# Mutating a nanobody against a Cupriavidus HPr domain

The starting design is a 116-residue nanobody that sits against a mostly helical face of its target, an HPr domain-containing protein from Cupriavidus.

Target sequence: MSSPHGLQGRRATRLTTTASQFECNIQLSSNDCAADAKNVSEVMRLSARAGLRLRIQASGPDESVALRVICALLTD

Starting nanobody: QLQLVESGGGLVQAGGSLRLSCTASGSAYTMGWFRQGPGKEREFVAYIYSGNGRLYYADSVKGRFTISRDNAKNTLYLQMNSLKSEDTAVYYCAADQYPYVVDIVWGKGTRVTVSS

The two are predicted to dock like this:
């Protein structure tokens, strides 16, 4: 869905802060690496290991909004 | 393709209010507001989701901003009250046309400046 380019520092913090506002579980993945989008340490580790493509999966009552919001932040 | 035009931005003193509008060229399934401050990353502000009718707000604006939509006019609104200097940004309207695909269309933005 989106490139993990620039998921370090303040961008990683903004992503995790935004993701934490949603009830659903949100997972980011690339190749064999995965991260809980609500955990900044996992997001930063994913960014260091990820390939060129990033998959976003959301599961829960607000999953459709969460997916759209997170996608919008990542395609900046 | 769906087109979005924002309006209502301007200069306002801290504590003041503004109402932003976003008119869509046709029906949209979901619509929302994002913003990007000077030298900052784009951030989520508010979203209205047609699937469940719920309103979603970023924690930084809860209680101060109200999102609403007039489907007859294809227009999304953002009522911004108790404005702070950190609300200074270009505000972008965003919309998806269909529920089964994420394909976000963006407006060109409207600038809001909050002076101290």
């Amino acid at each position: 869905m989106s490139s993990p380019h620039g998921l370090q520092g303040r961008r990683a913090t903004r992503l995790t802060t935004t993701a934490s506002q949603f009830e659903c579980n949100i997972q980011l993945s690339s190749n064999d690496c995965a991260a809980d989008a609500k955990n900044v340490s996992e997001v930063m580790r994913l960014s260091a290991r990820a390939g060129l493509r990033l998959r976003i999966q959301a599961s829960g009552p607000d999953e459709s909004v969460a997916l759209r919001v997170i996608c919008a932040l990542l395609t900046d | 393709q769906l087109q979005l035009v924002e309006s209502g931005g301007g200069l306002v003193q801290a504590g003041g209010s503004l109402r932003l509008s976003c008119t869509a060229s046709g029906s949209a399934y979901t619509m929302g507001w994002f913003r990007q401050g000077p030298g900052k990353e784009r951030e989520f502000v508010a979203y209205i989701y047609s699937g469940n009718g719920r309103l979603y707000y970023a924690d930084s604006v809860k209680g101060r901003f109200t999102i609403s939509r007039d489907n007859a006019k294809n227009t999304l609104y953002l009522q911004m009250n108790s404005l702070k200097s950190e609300d200074t940004a270009v505000y972008y309207c965003a919309a998806d046309q269909y529920p089964y695909v994420v394909d976000i269309v963006w407006g060109k933005g409207t600038r809001v400046t909050v002076s101290s």

However plausible they look, all structures and binding effects here are computed, not measured. Numbering runs sequentially along each chain and follows no antibody scheme.

The nanobody's Phe34, Phe44, Tyr47 and Trp106 cover a nonpolar patch formed by target Val65, Val69, Ala72 and Leu73. Its Asp96 makes a salt bridge with target Arg68, and the loop that follows adds backbone hydrogen bonds and packing around that arginine. Binder Tyr56 and Asp59 reach the area around target Gln21 and Phe22.

## Round 1: Tyr49 to Asn

Of the starting design and the Tyr49 to Asn variant, the better predicted binder is the variant. The tyrosine hydrogen-bonds to target Ser64 and rests against it and Val65, while asparagine keeps only the Val65 contact.

Binder Tyr29 now takes over the hydrogen bond and also lies against target Arg68, so the smaller side chain may leave room for a better arrangement. This variant becomes the parent, the design on which further mutations are made.

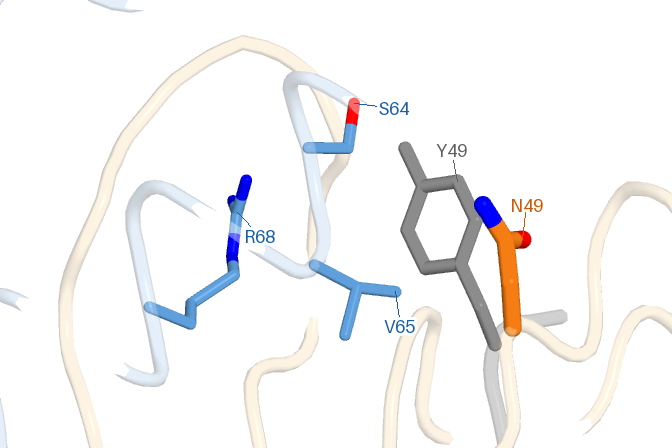
Tyr49 to Asn, with the old side chain in gray, the new one in orange, and target Ser64, Val65 and Arg68 in blue. Only one of the repeated predictions is pictured each time, with dashes for its possible hydrogen bonds; a bond that most other predictions lack is treated as absent in the text.

## Round 2: Asn52 to Ser

The Asn52 to Ser variant's predicted binding parallels the parent's. Neither small polar side chain makes a lasting contact with the target, and the parent stays.

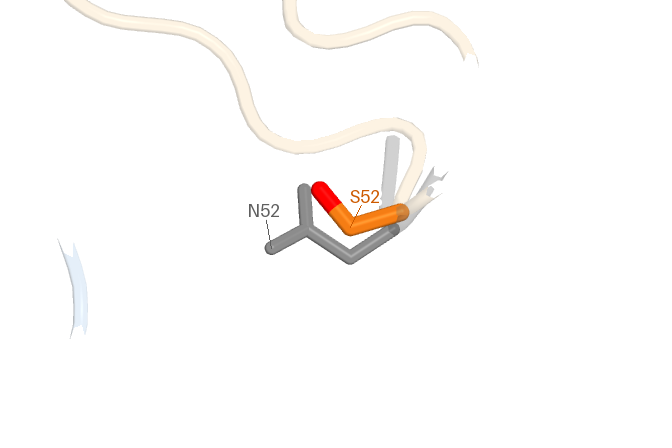
Asn52 to Ser, with no target residue near enough to draw.

## Round 3: Tyr47 to Glu, Arg54 to Gln, Asp96 to Glu

For Tyr47 to Glu, Arg54 to Gln and Asp96 to Glu, the computed verdict is a severely impaired binder. In the parent, Tyr47 covers target Val65 and Val69, Arg54 grazes target Pro61, and Asp96 pairs with target Arg68.

The variant cannot be placed reliably. A charge on the valines or an overlong salt-bridge partner could be responsible, but the effects cannot be separated.

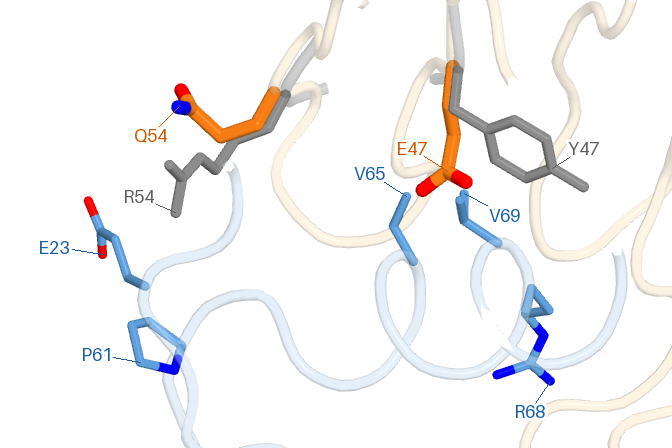
Tyr47 to Glu and Arg54 to Gln, laid onto the parent's pose near target Pro61, Val65 and Val69.

## Round 4: Val101 to Trp

Let's talk about Val101 to Trp: it is predicted to hurt binding badly. Valine hydrogen-bonds to target Arg68 through its backbone, and with tryptophan no convincing binding position emerges. The bulky ring may disturb the loop shape that this bond needs.

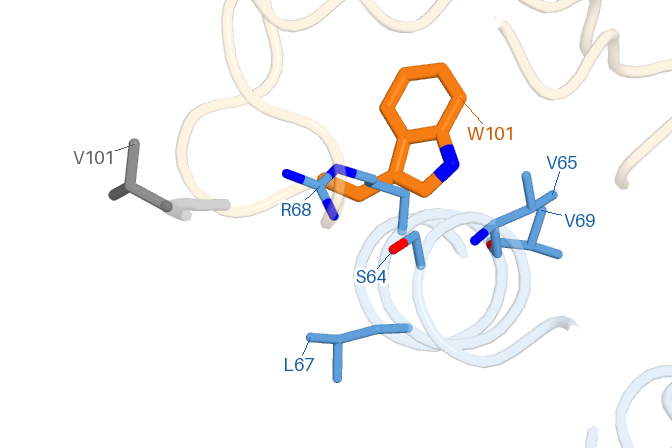
Val101 to Trp, overlaid on the parent's pose beside target Ser64, Leu67 and Arg68.

## Round 5: Ala28 to Val, Arg54 to Tyr, Tyr56 to Met

Between the parent and the variant with Ala28 to Val, Arg54 to Tyr and Tyr56 to Met, the prediction favors the variant. Where Arg54 only brushes target Pro61, Tyr54 hydrogen-bonds to target Asp62 and leans on it and Val65. Met56 gives up the old tyrosine's contacts with those two residues, keeps target Phe22 and adds Gln21.

Binder position 28 has no stable contact either way, while Pro99 gains a backbone hydrogen bond to target Arg68. Positions 54 and 56 may share this surface more effectively now, though no single mutation can claim the gain. All three carry forward.

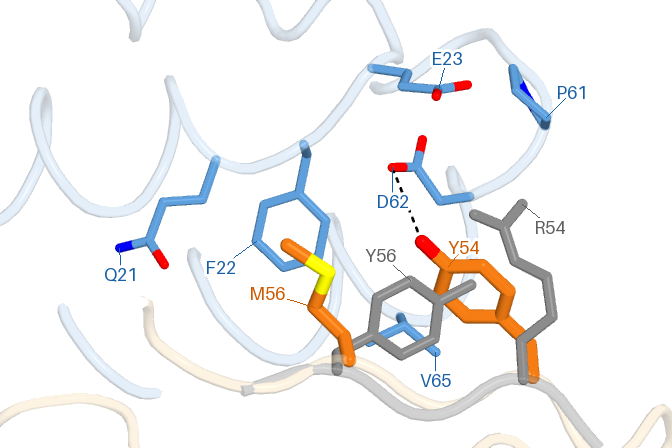
Tyr56 to Met and Arg54 to Tyr, with target Gln21, Phe22, Asp62 and Val65.

## Round 6: Asp96 to Trp, Pro99 to Gly, Ile104 to Gly

With Asp96 to Trp, Pro99 to Gly and Ile104 to Gly, modelled binding falls far below the parent's. All three original residues engage target Arg68, and Ile104 also covers target Cys71 and Ala72. The variant finds no dependable fit, plausibly because the salt bridge disappears while two glycines loosen the loop.

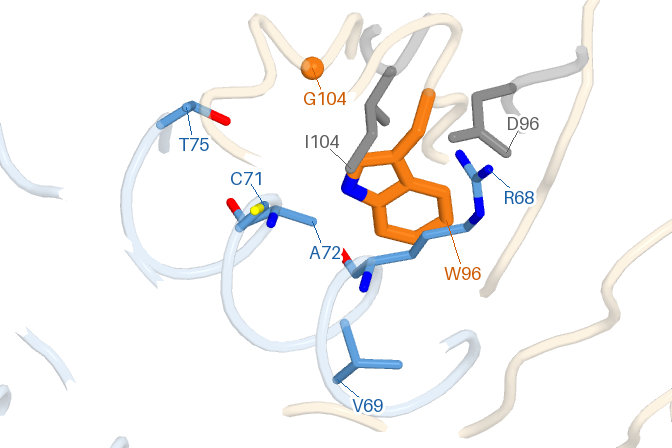
Asp96 to Trp and Ile104 to Gly, with target Arg68, Cys71 and Ala72.

## Round 7: Ser50 to Leu

The predicted verdict on Ser50 to Leu is an improved binder. Neither residue touches the target consistently, so the effect is probably indirect.

Binder Tyr57 and Asp59 gain hydrogen bonds to target Gln21, while binder Thr30 and Arg42 lose their packing against target Arg68 and Asp76, respectively. Leucine may subtly change how the nanobody sits, and it joins the parent.

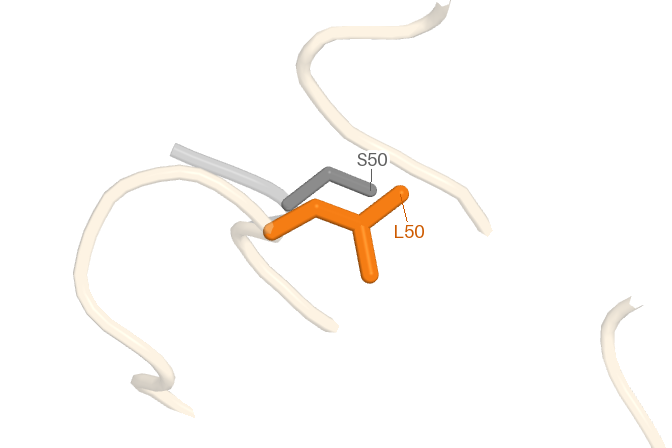
Ser50 to Leu, with no target residue within drawing range.

## Round 8: Tyr47 to Arg

Consider Tyr47 to Arg, which is expected to weaken binding greatly. The tyrosine lies across target Val65, Arg68 and Val69, and the variant has no trustworthy placement. A positive charge probably suits neither the valines nor the neighboring arginine.

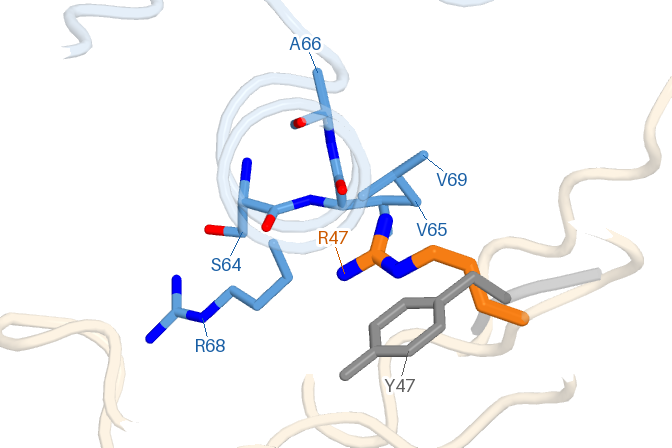
Tyr47 to Arg, superimposed on the parent's pose by target Val65, Arg68 and Val69.

## Round 9: Pro99 to Gln, Val102 to Tyr, Ile104 to Tyr

Of the parent and the variant with Pro99 to Gln, Val102 to Tyr and Ile104 to Tyr, the better predicted binder is the parent, by far. Gln99 and Tyr104 add hydrogen bonds to target Arg68, and Tyr104 keeps the isoleucine's packing partners. Tyr102 retains target Leu67 and Arg68 but loses Cys71.

Elsewhere, binder Tyr29 lets go of target Ser64, and binder Phe34 of target Val69. The larger rings may push the interface out of alignment, outweighing the new bonds.

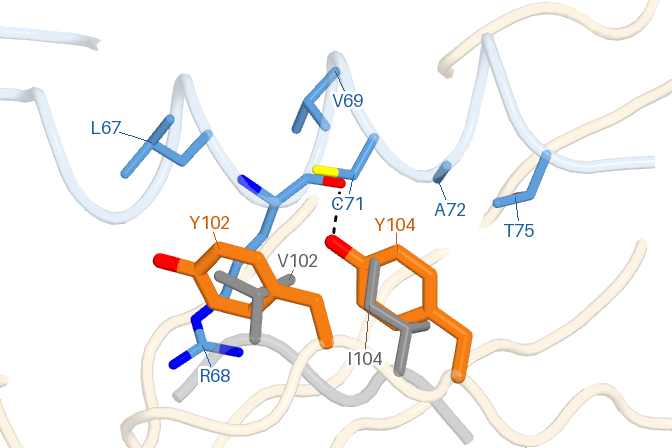
Ile104 to Tyr and Val102 to Tyr, with target Leu67, Arg68, Cys71 and Ala72.

## Round 10: Val101 to Thr

The Val101 to Thr variant roughly matches the parent in computed binding. The backbone hydrogen bond to target Arg68 survives. Threonine has about valine's shape, which tryptophan does not, so size seems to matter more than polarity here. The parent keeps valine.

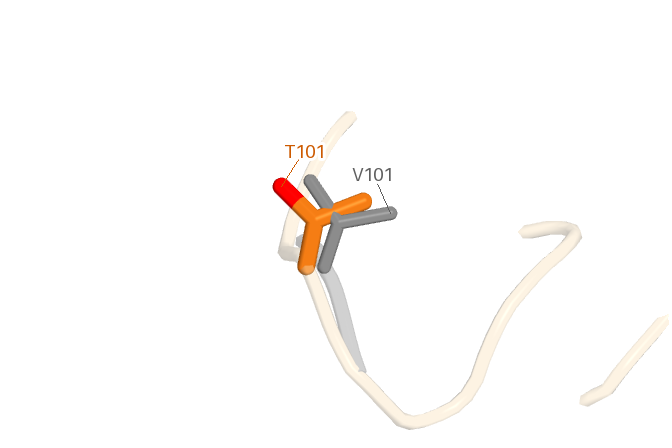
Val101 to Thr, with no target residue close enough to show.

## Round 11: Tyr54 to Met

For Tyr54 to Met, the modelled verdict is an equivalent binder. In this parent, the tyrosine simply rests on target Asp62, while methionine reaches Val65 too.

The hydrogen bond to target Ser64 passes from binder Tyr29 to Asn49, and binder Ile104 loses target Cys71. These shifts may cancel out, and Tyr54 stays.

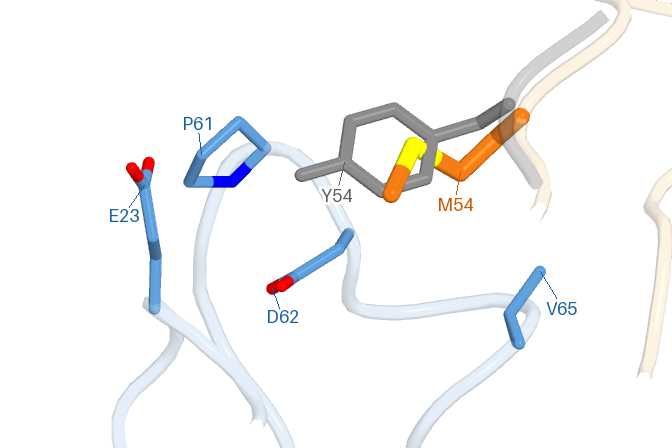
Tyr54 to Met, with target Pro61, Asp62 and Val65.

## Round 12: Tyr47 to Lys

Take Tyr47 to Lys: it sharply reduces predicted binding. Without the ring against target Val65, Arg68 and Val69, the nanobody has no clear position. As with arginine, the likely problem is a flexible, charged chain on a largely nonpolar patch.

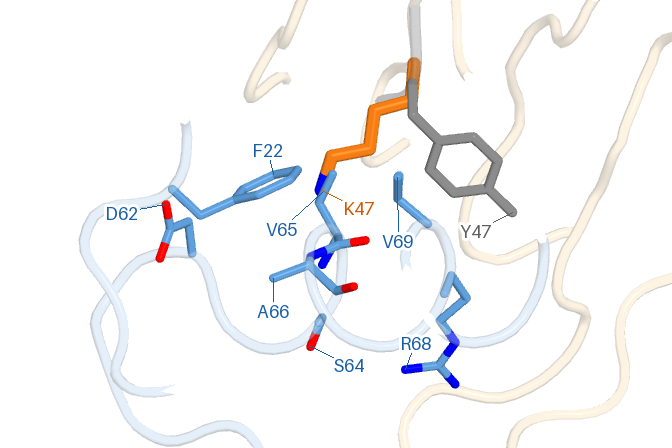
Tyr47 to Lys, laid onto the parent's pose near target Val65, Arg68 and Val69.

## Round 13: Thr30 to Glu, Tyr47 to Thr, Ile48 to Leu

Between the parent and the variant with Thr30 to Glu, Tyr47 to Thr and Ile48 to Leu, the parent is predicted to bind better. Thr30 only skims target Arg68, whereas Glu30 packs against it and Val65 and hydrogen-bonds to target Ser64.

However, Thr47 holds only target Val65, losing Arg68 and Val69. Leu48 drops a faint contact with that same Val65, and binder Tyr29 stops packing against target Ser64. The missing ring may outweigh the gains, though this round does not isolate it.

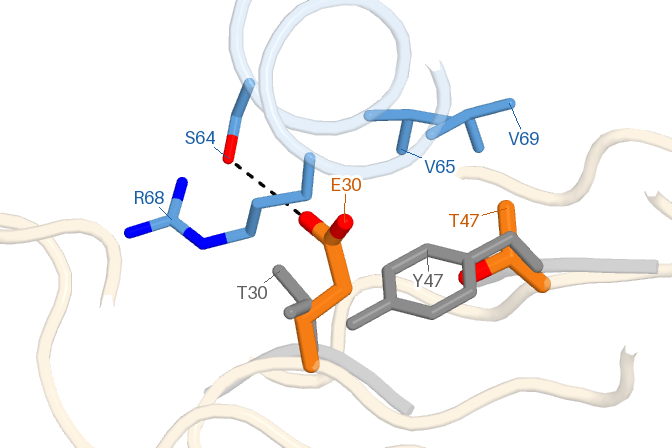
Tyr47 to Thr and Thr30 to Glu, with target Ser64, Val65, Arg68 and Val69.

## Round 14: Tyr29 to His

Predicted binding for Tyr29 to His is about level with the parent's. Tyrosine hydrogen-bonds to target Ser64 and lies against it and Arg68, while histidine hardly reaches the serine. The contacts do not explain why this costs so little. The parent is unchanged.

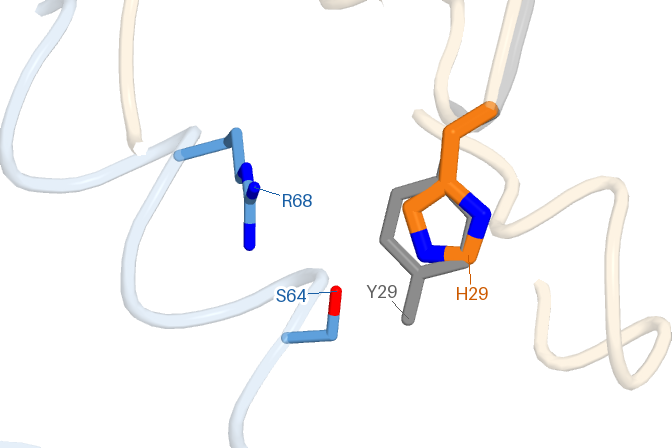
Tyr29 to His, with target Ser64 and Arg68.

## Round 15: Thr30 to Asn, Tyr54 to Arg, Asp96 to Leu

The computed verdict on Thr30 to Asn, Tyr54 to Arg and Asp96 to Leu is a greatly impaired binder. No reliable complex emerges. The parent's Thr30 makes little contact, and its Tyr54, against target Asp62, reverts to an arginine that earlier parents tolerate. Suspicion therefore falls on leucine, which cannot form a salt bridge with target Arg68, but that remains an inference.

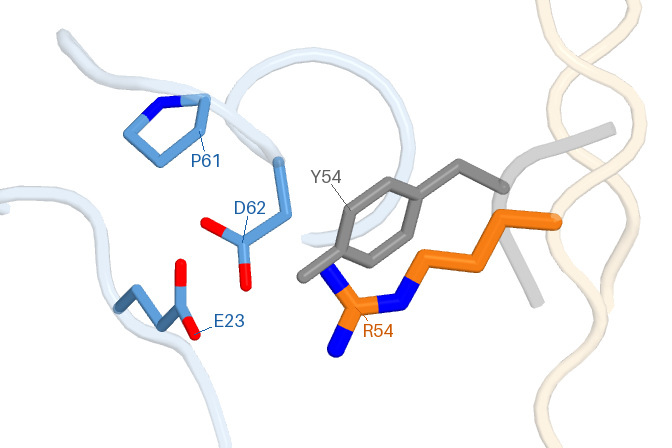
Tyr54 to Arg, with target Glu23, Pro61 and Asp62.

## Round 16: Tyr47 to Leu, Tyr54 to His, Val102 to Asp

Let's look at Tyr47 to Leu, Tyr54 to His and Val102 to Asp: together they are predicted to hurt binding severely. The variant's placement is too uncertain to read contacts from. Leucine may cover the target's valines less well, histidine changes the ring beside target Asp62, and aspartate brings charge toward target Leu67 and Cys71. Any of these could contribute.

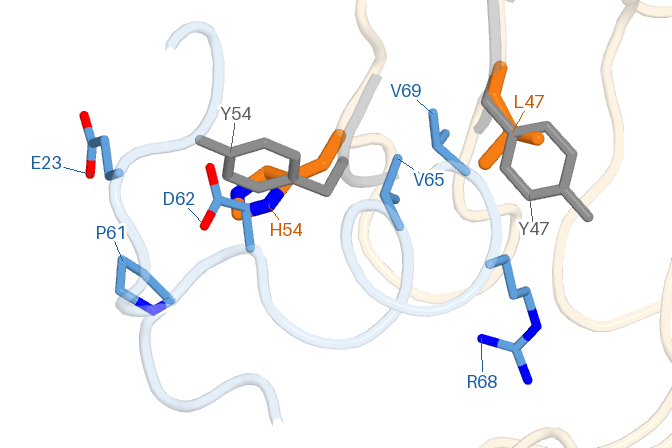
Tyr47 to Leu and Tyr54 to His, with target Asp62, Val65, Arg68 and Val69.

## The resulting design

The best design comes from round 7 and carries Ala28 to Val, Tyr49 to Asn, Ser50 to Leu, Arg54 to Tyr and Tyr56 to Met. It is predicted to bind far better than the start, with moderate confidence in the modelled interface.

Final nanobody: QLQLVESGGGLVQAGGSLRLSCTASGSVYTMGWFRQGPGKEREFVAYINLGNGYLMYADSVKGRFTISRDNAKNTLYLQMNSLKSEDTAVYYCAADQYPYVVDIVWGKGTRVTVSS

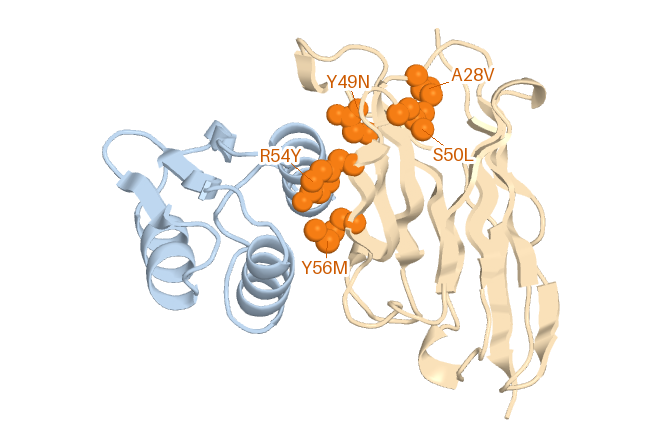
The final complex, with the target in pale blue, the nanobody in pale orange and the mutated side chains as orange spheres.

## What this target wants

The predictions favor a binder that surrounds target Arg68 and covers the nonpolar surface beside it. On the nanobody, that means acidic Asp96, backbone hydrogen bonds from positions 98 and 101, aliphatic Val102 and Ile104, and aromatic rings at 34, 44, 47 and 106.

Predicted gains lie around that core: a smaller residue at binder position 49, leucine at 50, and the combination of Val28, Tyr54 and Met56, the last two meeting target Asp62 and Phe22.

The predictions argue against charge at binder position 47 and great bulk at 101. Less certainly, because these mutations come in groups, they also discourage shrinking Tyr47, replacing Asp96, adding glycines to its loop, or putting charge at 102 or large rings at 102 and 104.